Side-chain replacements in a nanobody designed against acetolactate synthase from Rhodobacterales

The surface covered by the nanobody comprised a loop near the start of the target chain, a strand, and one face of a helix, all largely hydrophobic with scattered polar side chains. The target sequence may represent only one domain of the enzyme. All structures and effects on binding described here came from computational prediction of the interface, and none was measured.

Target sequence: MRGWGCAFAVLSLVSTHVVAEASLPVPSGQPIYLDNVLLDENPGELWLRFRFVAPNIGQTVGRVGYDVSAVDMDHLCKTLAVPYVAQRELMPARVVISLSDTAVAFGESAPGVTQFFEAYRLENADCIWEEF

Starting nanobody: QVQLVESGGGLVQPGGSLRLSCAASGSISDFLVVGWYRQAPGEQRESVASMFFVDIISYADSVKGRFTISRDNAKNTVALQMNSLKPEDTAVYYCHALTPGSSGTEDYWGQGTQVTVSS

Modelled complex:
Amino acid sequence: MRGWGCAFAVLSLVSTHVVAEASLPVPSGQPIYLDNVLLDENPGELWLRFRFVAPNIGQTVGRVGYDVSAVDMDHLCKTLAVPYVAQRELMPARVVISLSDTAVAFGESAPGVTQFFEAYRLENADCIWEEF
Amino acid sequence: QVQLVESGGGLVQPGGSLRLSCAASGSISDFLVVGWYRQAPGEQRESVASMFFVDIISYADSVKGRFTISRDNAKNTVALQMNSLKPEDTAVYYCHALTPGSSGTEDYWGQGTQVTVSS
């Protein structure tokens, strides 16, 4: 019964990915939590992806729909992304704001999860909506 | 890699005040979120105060009006002013920060500082 293992359990049991628990203020008043921010570098261009959990979004009665949420996403871009980019002196080609009703890893399929998102170009401290 | 070091904890009477400080080894201007969590024995760690991005601040309901978070980018510190302290504020207080990365947001924790509110 021997010789398995250098179980070098580096258990940093501090959570590797803690979402801040406080809700961010948005015009609709719906709860929105920061989930993840990616500095998504492509050759020659930087995309900033601000990902949030908004547990109340959806397409059925009593849920916060896309039209209301789009106003909230514009607000998040203008009040969070623009000042942050300026403070960091970043030059992103695009900013993407996304909401999902539960946390979803970037790039993974998430059937049954409602996701809304908008892409922006930053110009003169403002968010200019861009079609996908 | 960011290191966070808390200071300013201690023993205080009910109704008293303490000021916690968090010194960062990296630039705090890079943080998406910086804030304070606390954990009492046998309880889950809970958010106390958070500063999102440049200046969006949120507090736990139990501390609103008594606690104030602030930061000083020049000194590279984040502070928590705690007034009107109550026995239920007794906990280990942790500084916490989030930074963006190419693989996603990274989080950093301090080692914690004990706050004890007791007569």

Residues were numbered sequentially along each chain, without an antibody numbering scheme. All replacements were in the nanobody, and each round was built on and compared with the incumbent, the best design up to that point.

Round 1 put leucine in place of Pro100, a CDR3 residue that lay against target Val37 and Leu39. Predicted binding was improved, and the variant became the incumbent. Leucine kept only the Val37 contact, and the nanobody shifted. Its framework engaged the target loop, with Tyr37 against target Val19 and backbone hydrogen bonds from Arg45 and Ser47 to target Ala20, while CDR1 lost bonds to the helix. The gain may have come from this repositioning, perhaps allowed by removing proline's backbone constraint.

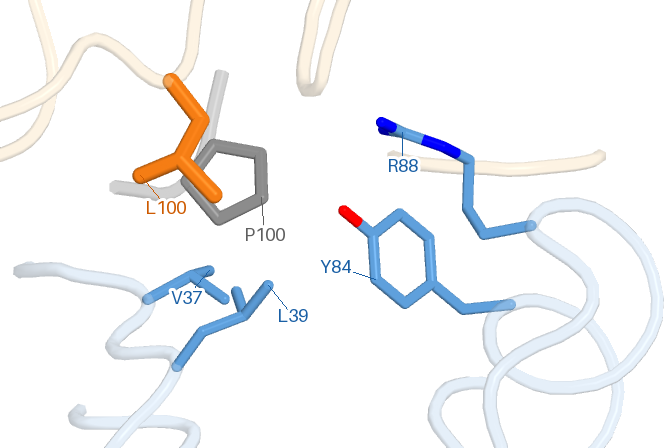
Leucine in place of Pro100, with the old side chain gray, the new one orange, and target Val37, Leu39, Tyr84 and Arg88 blue. Only one of the repeated predictions is pictured each time, with dashes for its possible hydrogen bonds; the discussion ignores those that don't recur across predictions.

Round 2 combined aspartate in place of Val54 with asparagine in place of Ser58, both in CDR2. The valine had rested on target Pro83 and Gln87, and the serine had hydrogen-bonded to the backbone of target Ser23. Predicted affinity was much lower, and the complex could not be modelled reliably. A charge against the helix may have been costly to desolvate, but the two effects could not be separated.

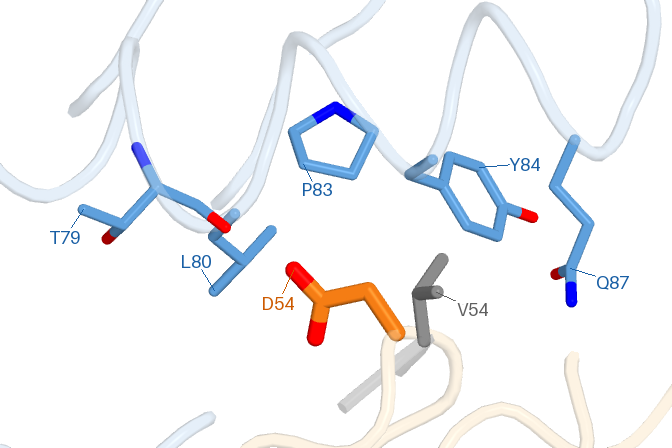
Aspartate in place of Val54, laid onto the earlier pose, near target Thr79, Leu80, Pro83, Tyr84 and Gln87.

Round 3 tested serine in place of Val54, the contact with target Pro83 and Gln87, and aspartate in place of Thr105, which touched target Asn36 from CDR3. The pair was predicted to be neutral and was not kept. Serine only grazed the helix, whereas aspartate added packing and hydrogen bonds at target Val37. In a shifted pose, nanobody Asp30 gained helix contacts and the framework lost its bonds to target Ala20, so gains and losses may have cancelled.

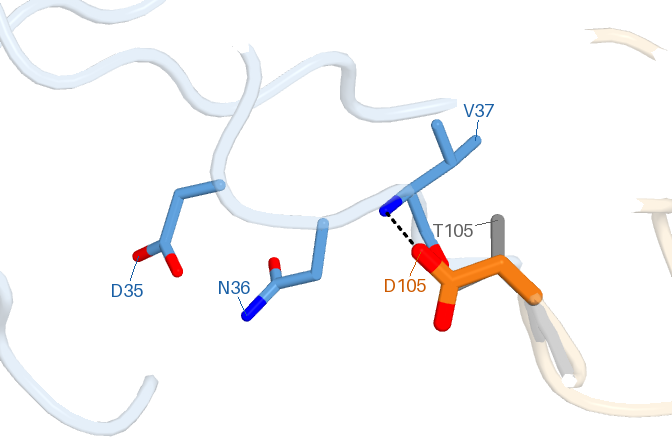
Aspartate in place of Thr105 beside target Asp35, Asn36 and Val37, with the old binder laid onto the new pose.

Round 4 introduced tyrosine in place of Phe52, whose CDR2 ring sat on target Ala22 and Leu24. The variant underperformed in silico. Tyrosine contacted target Leu24, Leu34 and Leu80 but left Ala22, and neighbouring Phe53 lost target Leu34 and Val37. In this pose the hydroxyl made no hydrogen bond to the target, which may have left its burial uncompensated.

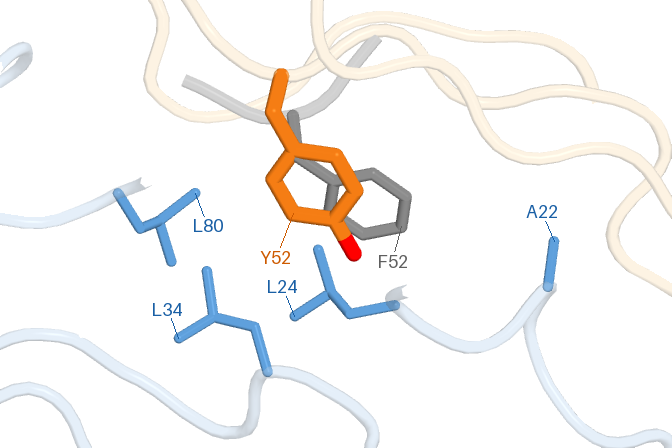
Tyrosine in place of Phe52 among target Ala22, Leu24, Leu34 and Leu80.

Round 5 paired isoleucine in place of Val54, on target Pro83 and Gln87, with methionine in place of Leu100, on target Val37. Predicted binding was reduced. Both new residues retained those partners, and methionine also reached target Leu39, although nanobody Phe53 lost target Val37. These small differences did not clearly explain the result.

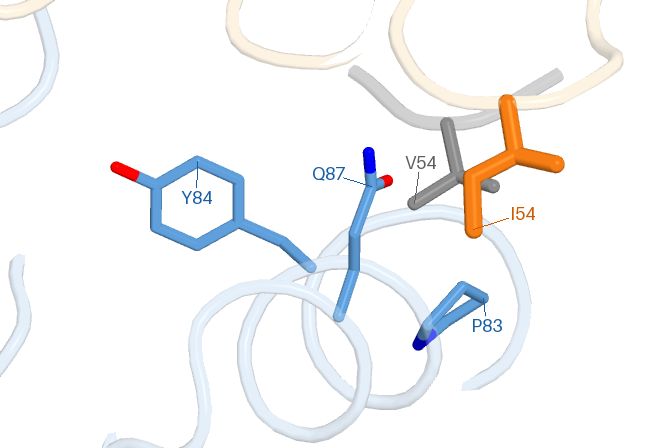
Isoleucine in place of Val54 beside target Pro83, Tyr84 and Gln87.

In round 6, tyrosine in place of Phe52 accompanied asparagine in place of Ser58. The original residues touched target Ala22 and Leu24 and bonded to the Ser23 backbone, respectively. The combination was predicted to be strongly deleterious. Tyrosine bonded to the backbone of target Ala22 and asparagine preserved the Ser23 bond, but the nanobody moved and its framework lost target Val19 and Ala20. The local bonds apparently did not offset that loss.

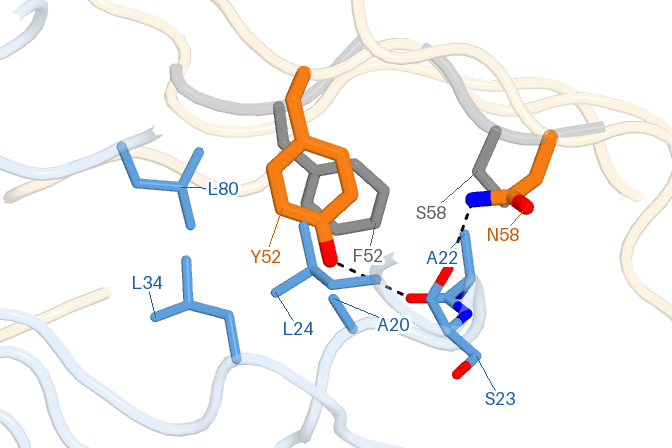
Tyrosine in place of Phe52 and asparagine in place of Ser58, with target Ala20, Ala22, Ser23, Leu24, Leu34 and Leu80.

Round 7 placed isoleucine in place of Leu100, which contacted target Val37. Predicted affinity was far lower. Isoleucine still touched Val37, while nanobody Arg45 lost its bond to target Ala20 and Asp30 gained one to target Arg88. Because the two side chains are isomers, shape was the likely issue: branching next to the backbone may have constrained CDR3.

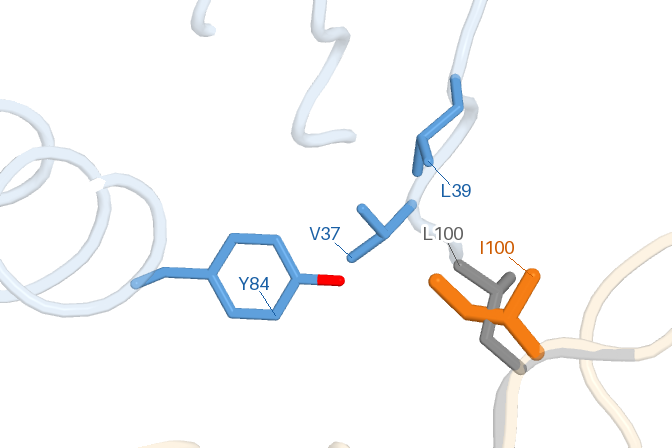
Isoleucine in place of Leu100 near target Val37, Leu39 and Tyr84.

Round 8 examined arginine in place of Gly104, a CDR3 residue that just brushed target Asn36. This design underperformed the incumbent in silico. Arginine made equally marginal contact, so it may have added bulk and charge without finding a partner.

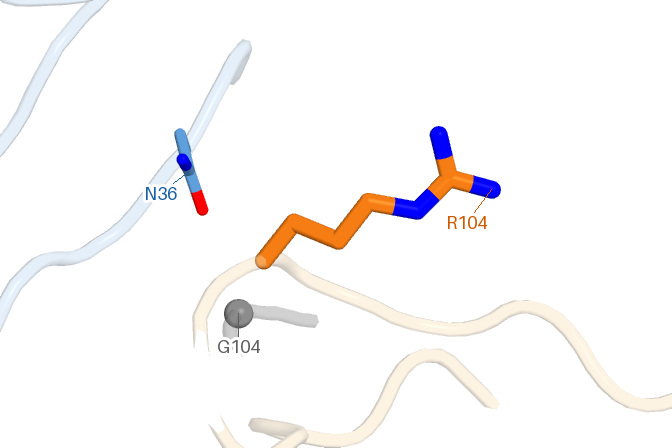
Arginine in place of Gly104 beside target Asn36.

Round 9 joined glycine in place of Leu32, which packed from CDR1 against target Val37 and Tyr84, to proline in place of Gly104, near target Asn36. Predicted binding was greatly reduced, and no dependable pose emerged. Removal of a hydrophobic side chain between strand and helix, stiffening of CDR3, or both could have been responsible.

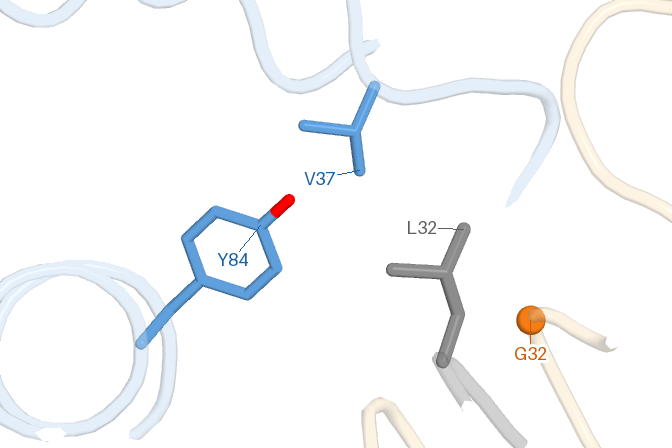
Glycine in place of Leu32, with target Val37 and Tyr84.

Round 10 used tyrosine in place of Phe52, on target Ala22 and Leu24, and threonine in place of Ser58, bonded to target Ser23. The variant underperformed by a wide margin in silico. Tyrosine lay on target Leu24 and Leu34, threonine failed to keep the Ser23 bond, and framework contacts with the target loop were lost. Since tyrosine alone had cost less, the change at position 58 probably added to the penalty.

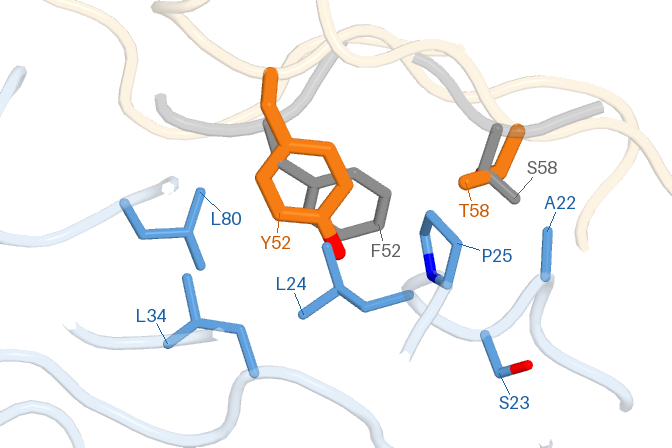
Tyrosine in place of Phe52 and threonine in place of Ser58, with target Ala22, Ser23, Leu24, Pro25, Leu34 and Leu80.

Round 11 brought together glycine in place of Ser58, the partner of target Ser23, and isoleucine in place of Leu100, the partner of target Val37. Predicted affinity fell steeply. Glycine lost the hydrogen bond, and isoleucine touched target Val37 and Tyr84 in a shifted pose with fewer loop contacts. Isoleucine alone had also produced a large drop, leaving glycine's contribution uncertain.

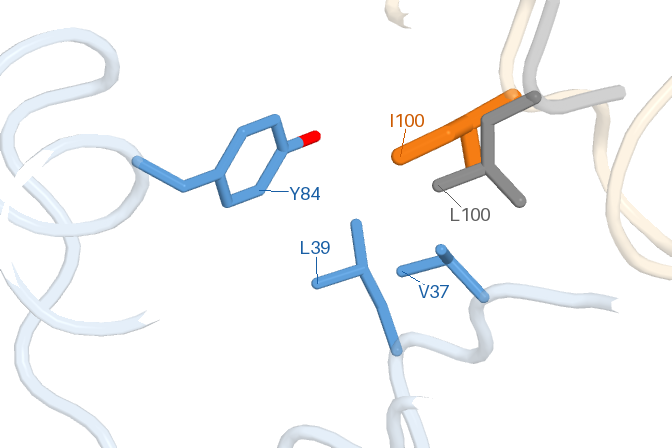
Isoleucine in place of Leu100, with target Val37, Leu39 and Tyr84.

Round 12 combined glycine in place of Asp55 in CDR2 with methionine in place of Gly104. The old residues had only skimmed target Thr79 and Asn36, respectively. The pair outperformed the incumbent in silico and was carried forward. Glycine made no persistent contact, while methionine packed against target Leu38. The pose changed, trading framework contacts at target Val19 and Ala20 for CDR1 hydrogen bonds to target Tyr84 and Gln87. Added hydrophobic contact and removal of a poorly engaged charge were both plausible causes, and neither was isolated.

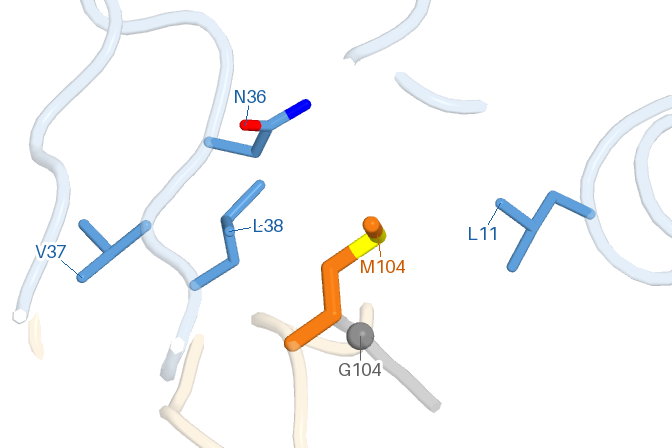
Methionine in place of Gly104 near target Leu11, Asn36, Val37 and Leu38.

Round 13 tested threonine in place of Asp30, which bonded to target Tyr84 and Gln87 and lay against Arg88. Predicted binding was essentially unchanged, and aspartate was retained. Threonine lost the Gln87 bond but kept the Arg88 packing and the backbone-mediated bond to Tyr84, suggesting that the negative charge was dispensable.

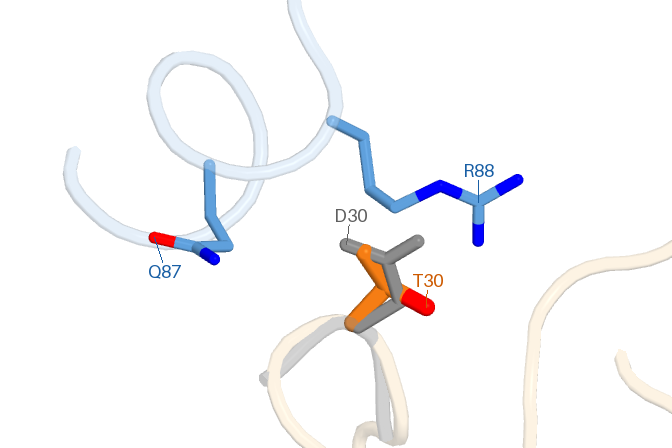
Threonine in place of Asp30 beside target Gln87 and Arg88.

Round 14 put threonine in place of Leu100, which by then packed against target Val37, Leu39 and Tyr84 and made backbone hydrogen bonds to Tyr84 and Arg88. Predicted affinity was much lower. Threonine only hydrogen-bonded to Tyr84, and CDR1 lost bonds to the helix as the pose moved. A short polar side chain probably could not fill this hydrophobic site.

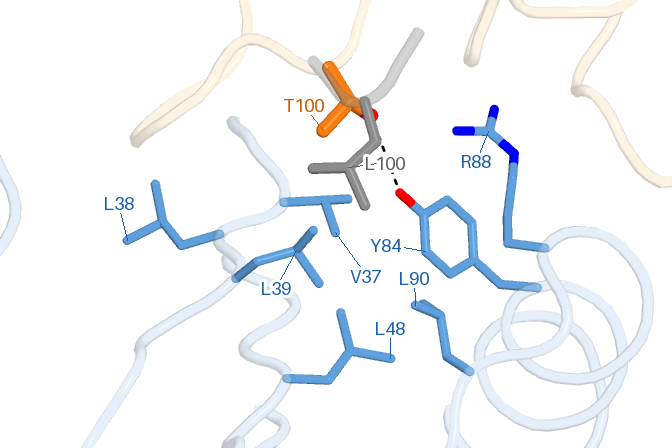
Threonine in place of Leu100 among target Val37, Leu38, Leu39, Leu48, Tyr84, Arg88 and Leu90.

Round 15 put arginine in place of Leu100, at the same site formed by target Val37, Leu39, Tyr84 and Arg88. The replacement was predicted to be severely deleterious, and the binding mode was unresolved. A long cation was presumably ill suited to nonpolar surroundings bordered by another arginine.

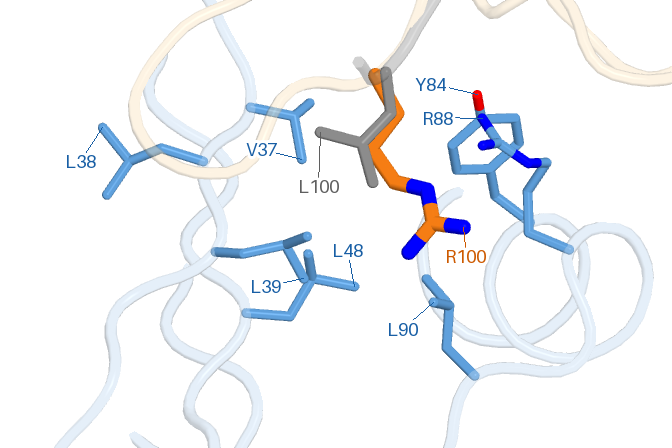
Arginine in place of Leu100, laid onto the earlier pose, among target Val37, Leu38, Leu39, Leu48, Tyr84, Arg88 and Leu90.

Round 16 introduced tyrosine in place of Ser50, a CDR2 residue in faint contact with target Glu21 and Ala22. The change was predicted to be neutral and was not adopted. The ring found no stable target partner, so its added surface apparently went unused.

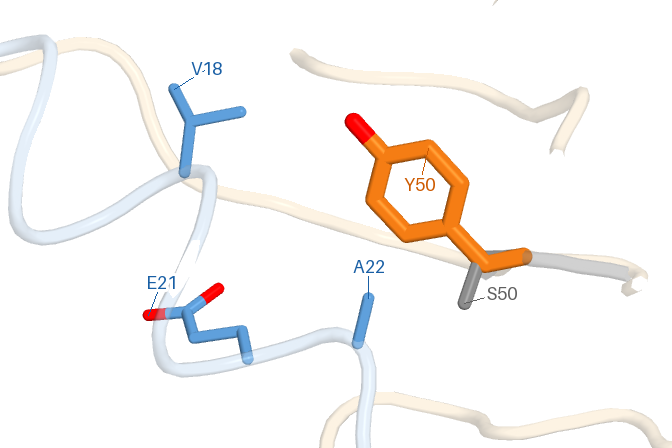
Tyrosine in place of Ser50 near target Val18, Glu21 and Ala22.

Round 17 returned to tyrosine in place of Phe52, which in this incumbent contacted target Ala22, Leu24 and Leu34. The replacement was predicted to be beneficial and was carried forward. Tyrosine kept those contacts, reached target Ala20, and hydrogen-bonded to the backbones of Ala22 and Leu34. Nanobody Val33, Phe53 and His96 also gained packing. The contrast with round 4 suggested that the pose adopted in round 12 let the hydroxyl find backbone partners without sacrificing other contacts.

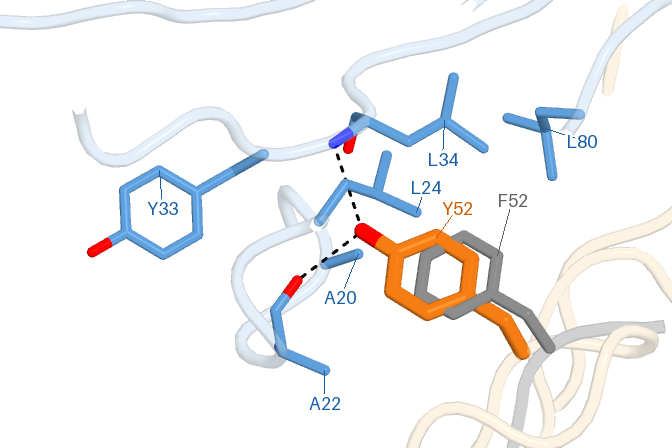
Tyrosine in place of Phe52, with target Ala20, Ala22, Leu24, Tyr33, Leu34 and Leu80.

Round 18 paired methionine in place of Tyr52, with its packing and bonds around target Ala22 and Leu34, and serine in place of Gly101, which grazed target Leu39 from CDR3. Predicted binding was sharply reduced. Methionine touched only target Leu24 and Leu80, serine made no lasting contact, and nanobody Asp30 lost its helix bonds in a shifted pose. Loss of the ring and hydroxyl was a likely cause, although serine may have contributed.

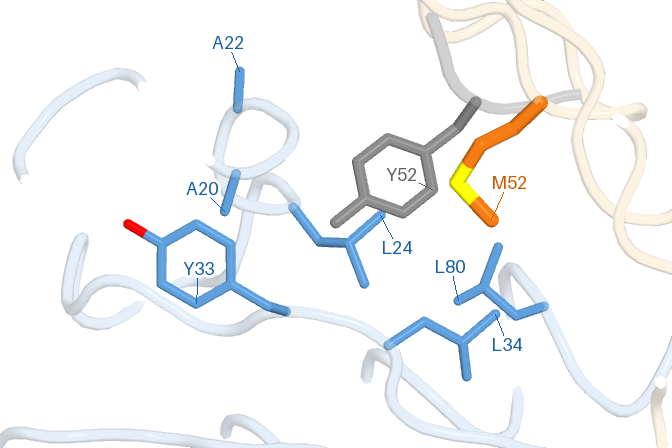
Methionine in place of Tyr52, with target Ala20, Ala22, Leu24, Tyr33, Leu34 and Leu80.

The best design overall was that of round 17, carrying Tyr52, Gly55, Leu100 and Met104. It far outperformed the starting nanobody in silico, and its interface was predicted with confidence.

Final nanobody: QVQLVESGGGLVQPGGSLRLSCAASGSISDFLVVGWYRQAPGEQRESVASMYFVGIISYADSVKGRFTISRDNAKNTVALQMNSLKPEDTAVYYCHALTLGSSMTEDYWGQGTQVTVSS

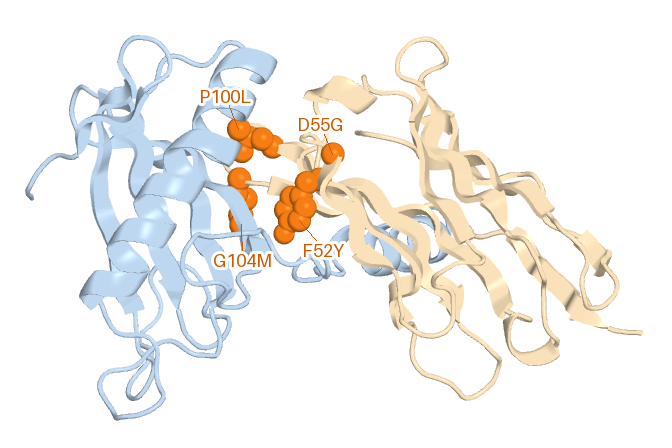
The final complex, with the target pale blue, the nanobody pale orange, and side chains differing from the start as orange spheres.

The predictions favored hydrophobic anchors supported by backbone hydrogen bonds. Nanobody position 100 preferred leucine against target Val37, Leu39 and Tyr84. Position 52 preferred an aromatic residue near target Ala22, Leu24 and Leu34, with tyrosine ahead only in the pose where it bonded to both the Ala22 and Leu34 backbones. Methionine at 104, on target Leu38, and glycine at 55 were favored as a pair. In the final model, nonpolar Leu32, Phe53 and Val54 covered the target helix, Ser103 and Thr105 bonded to the strand backbone, and Tyr37, His96 and Trp109 met target Val18. Positions 30 and 50 each tolerated the alternative tried.

The predictions disfavored isoleucine, threonine or arginine at nanobody position 100 and arginine at 104. With less certainty, because these changes came in pairs, they also argued against a charge at 54, removal of the Leu32 side chain, proline at 104, methionine at 52 and replacement of Ser58.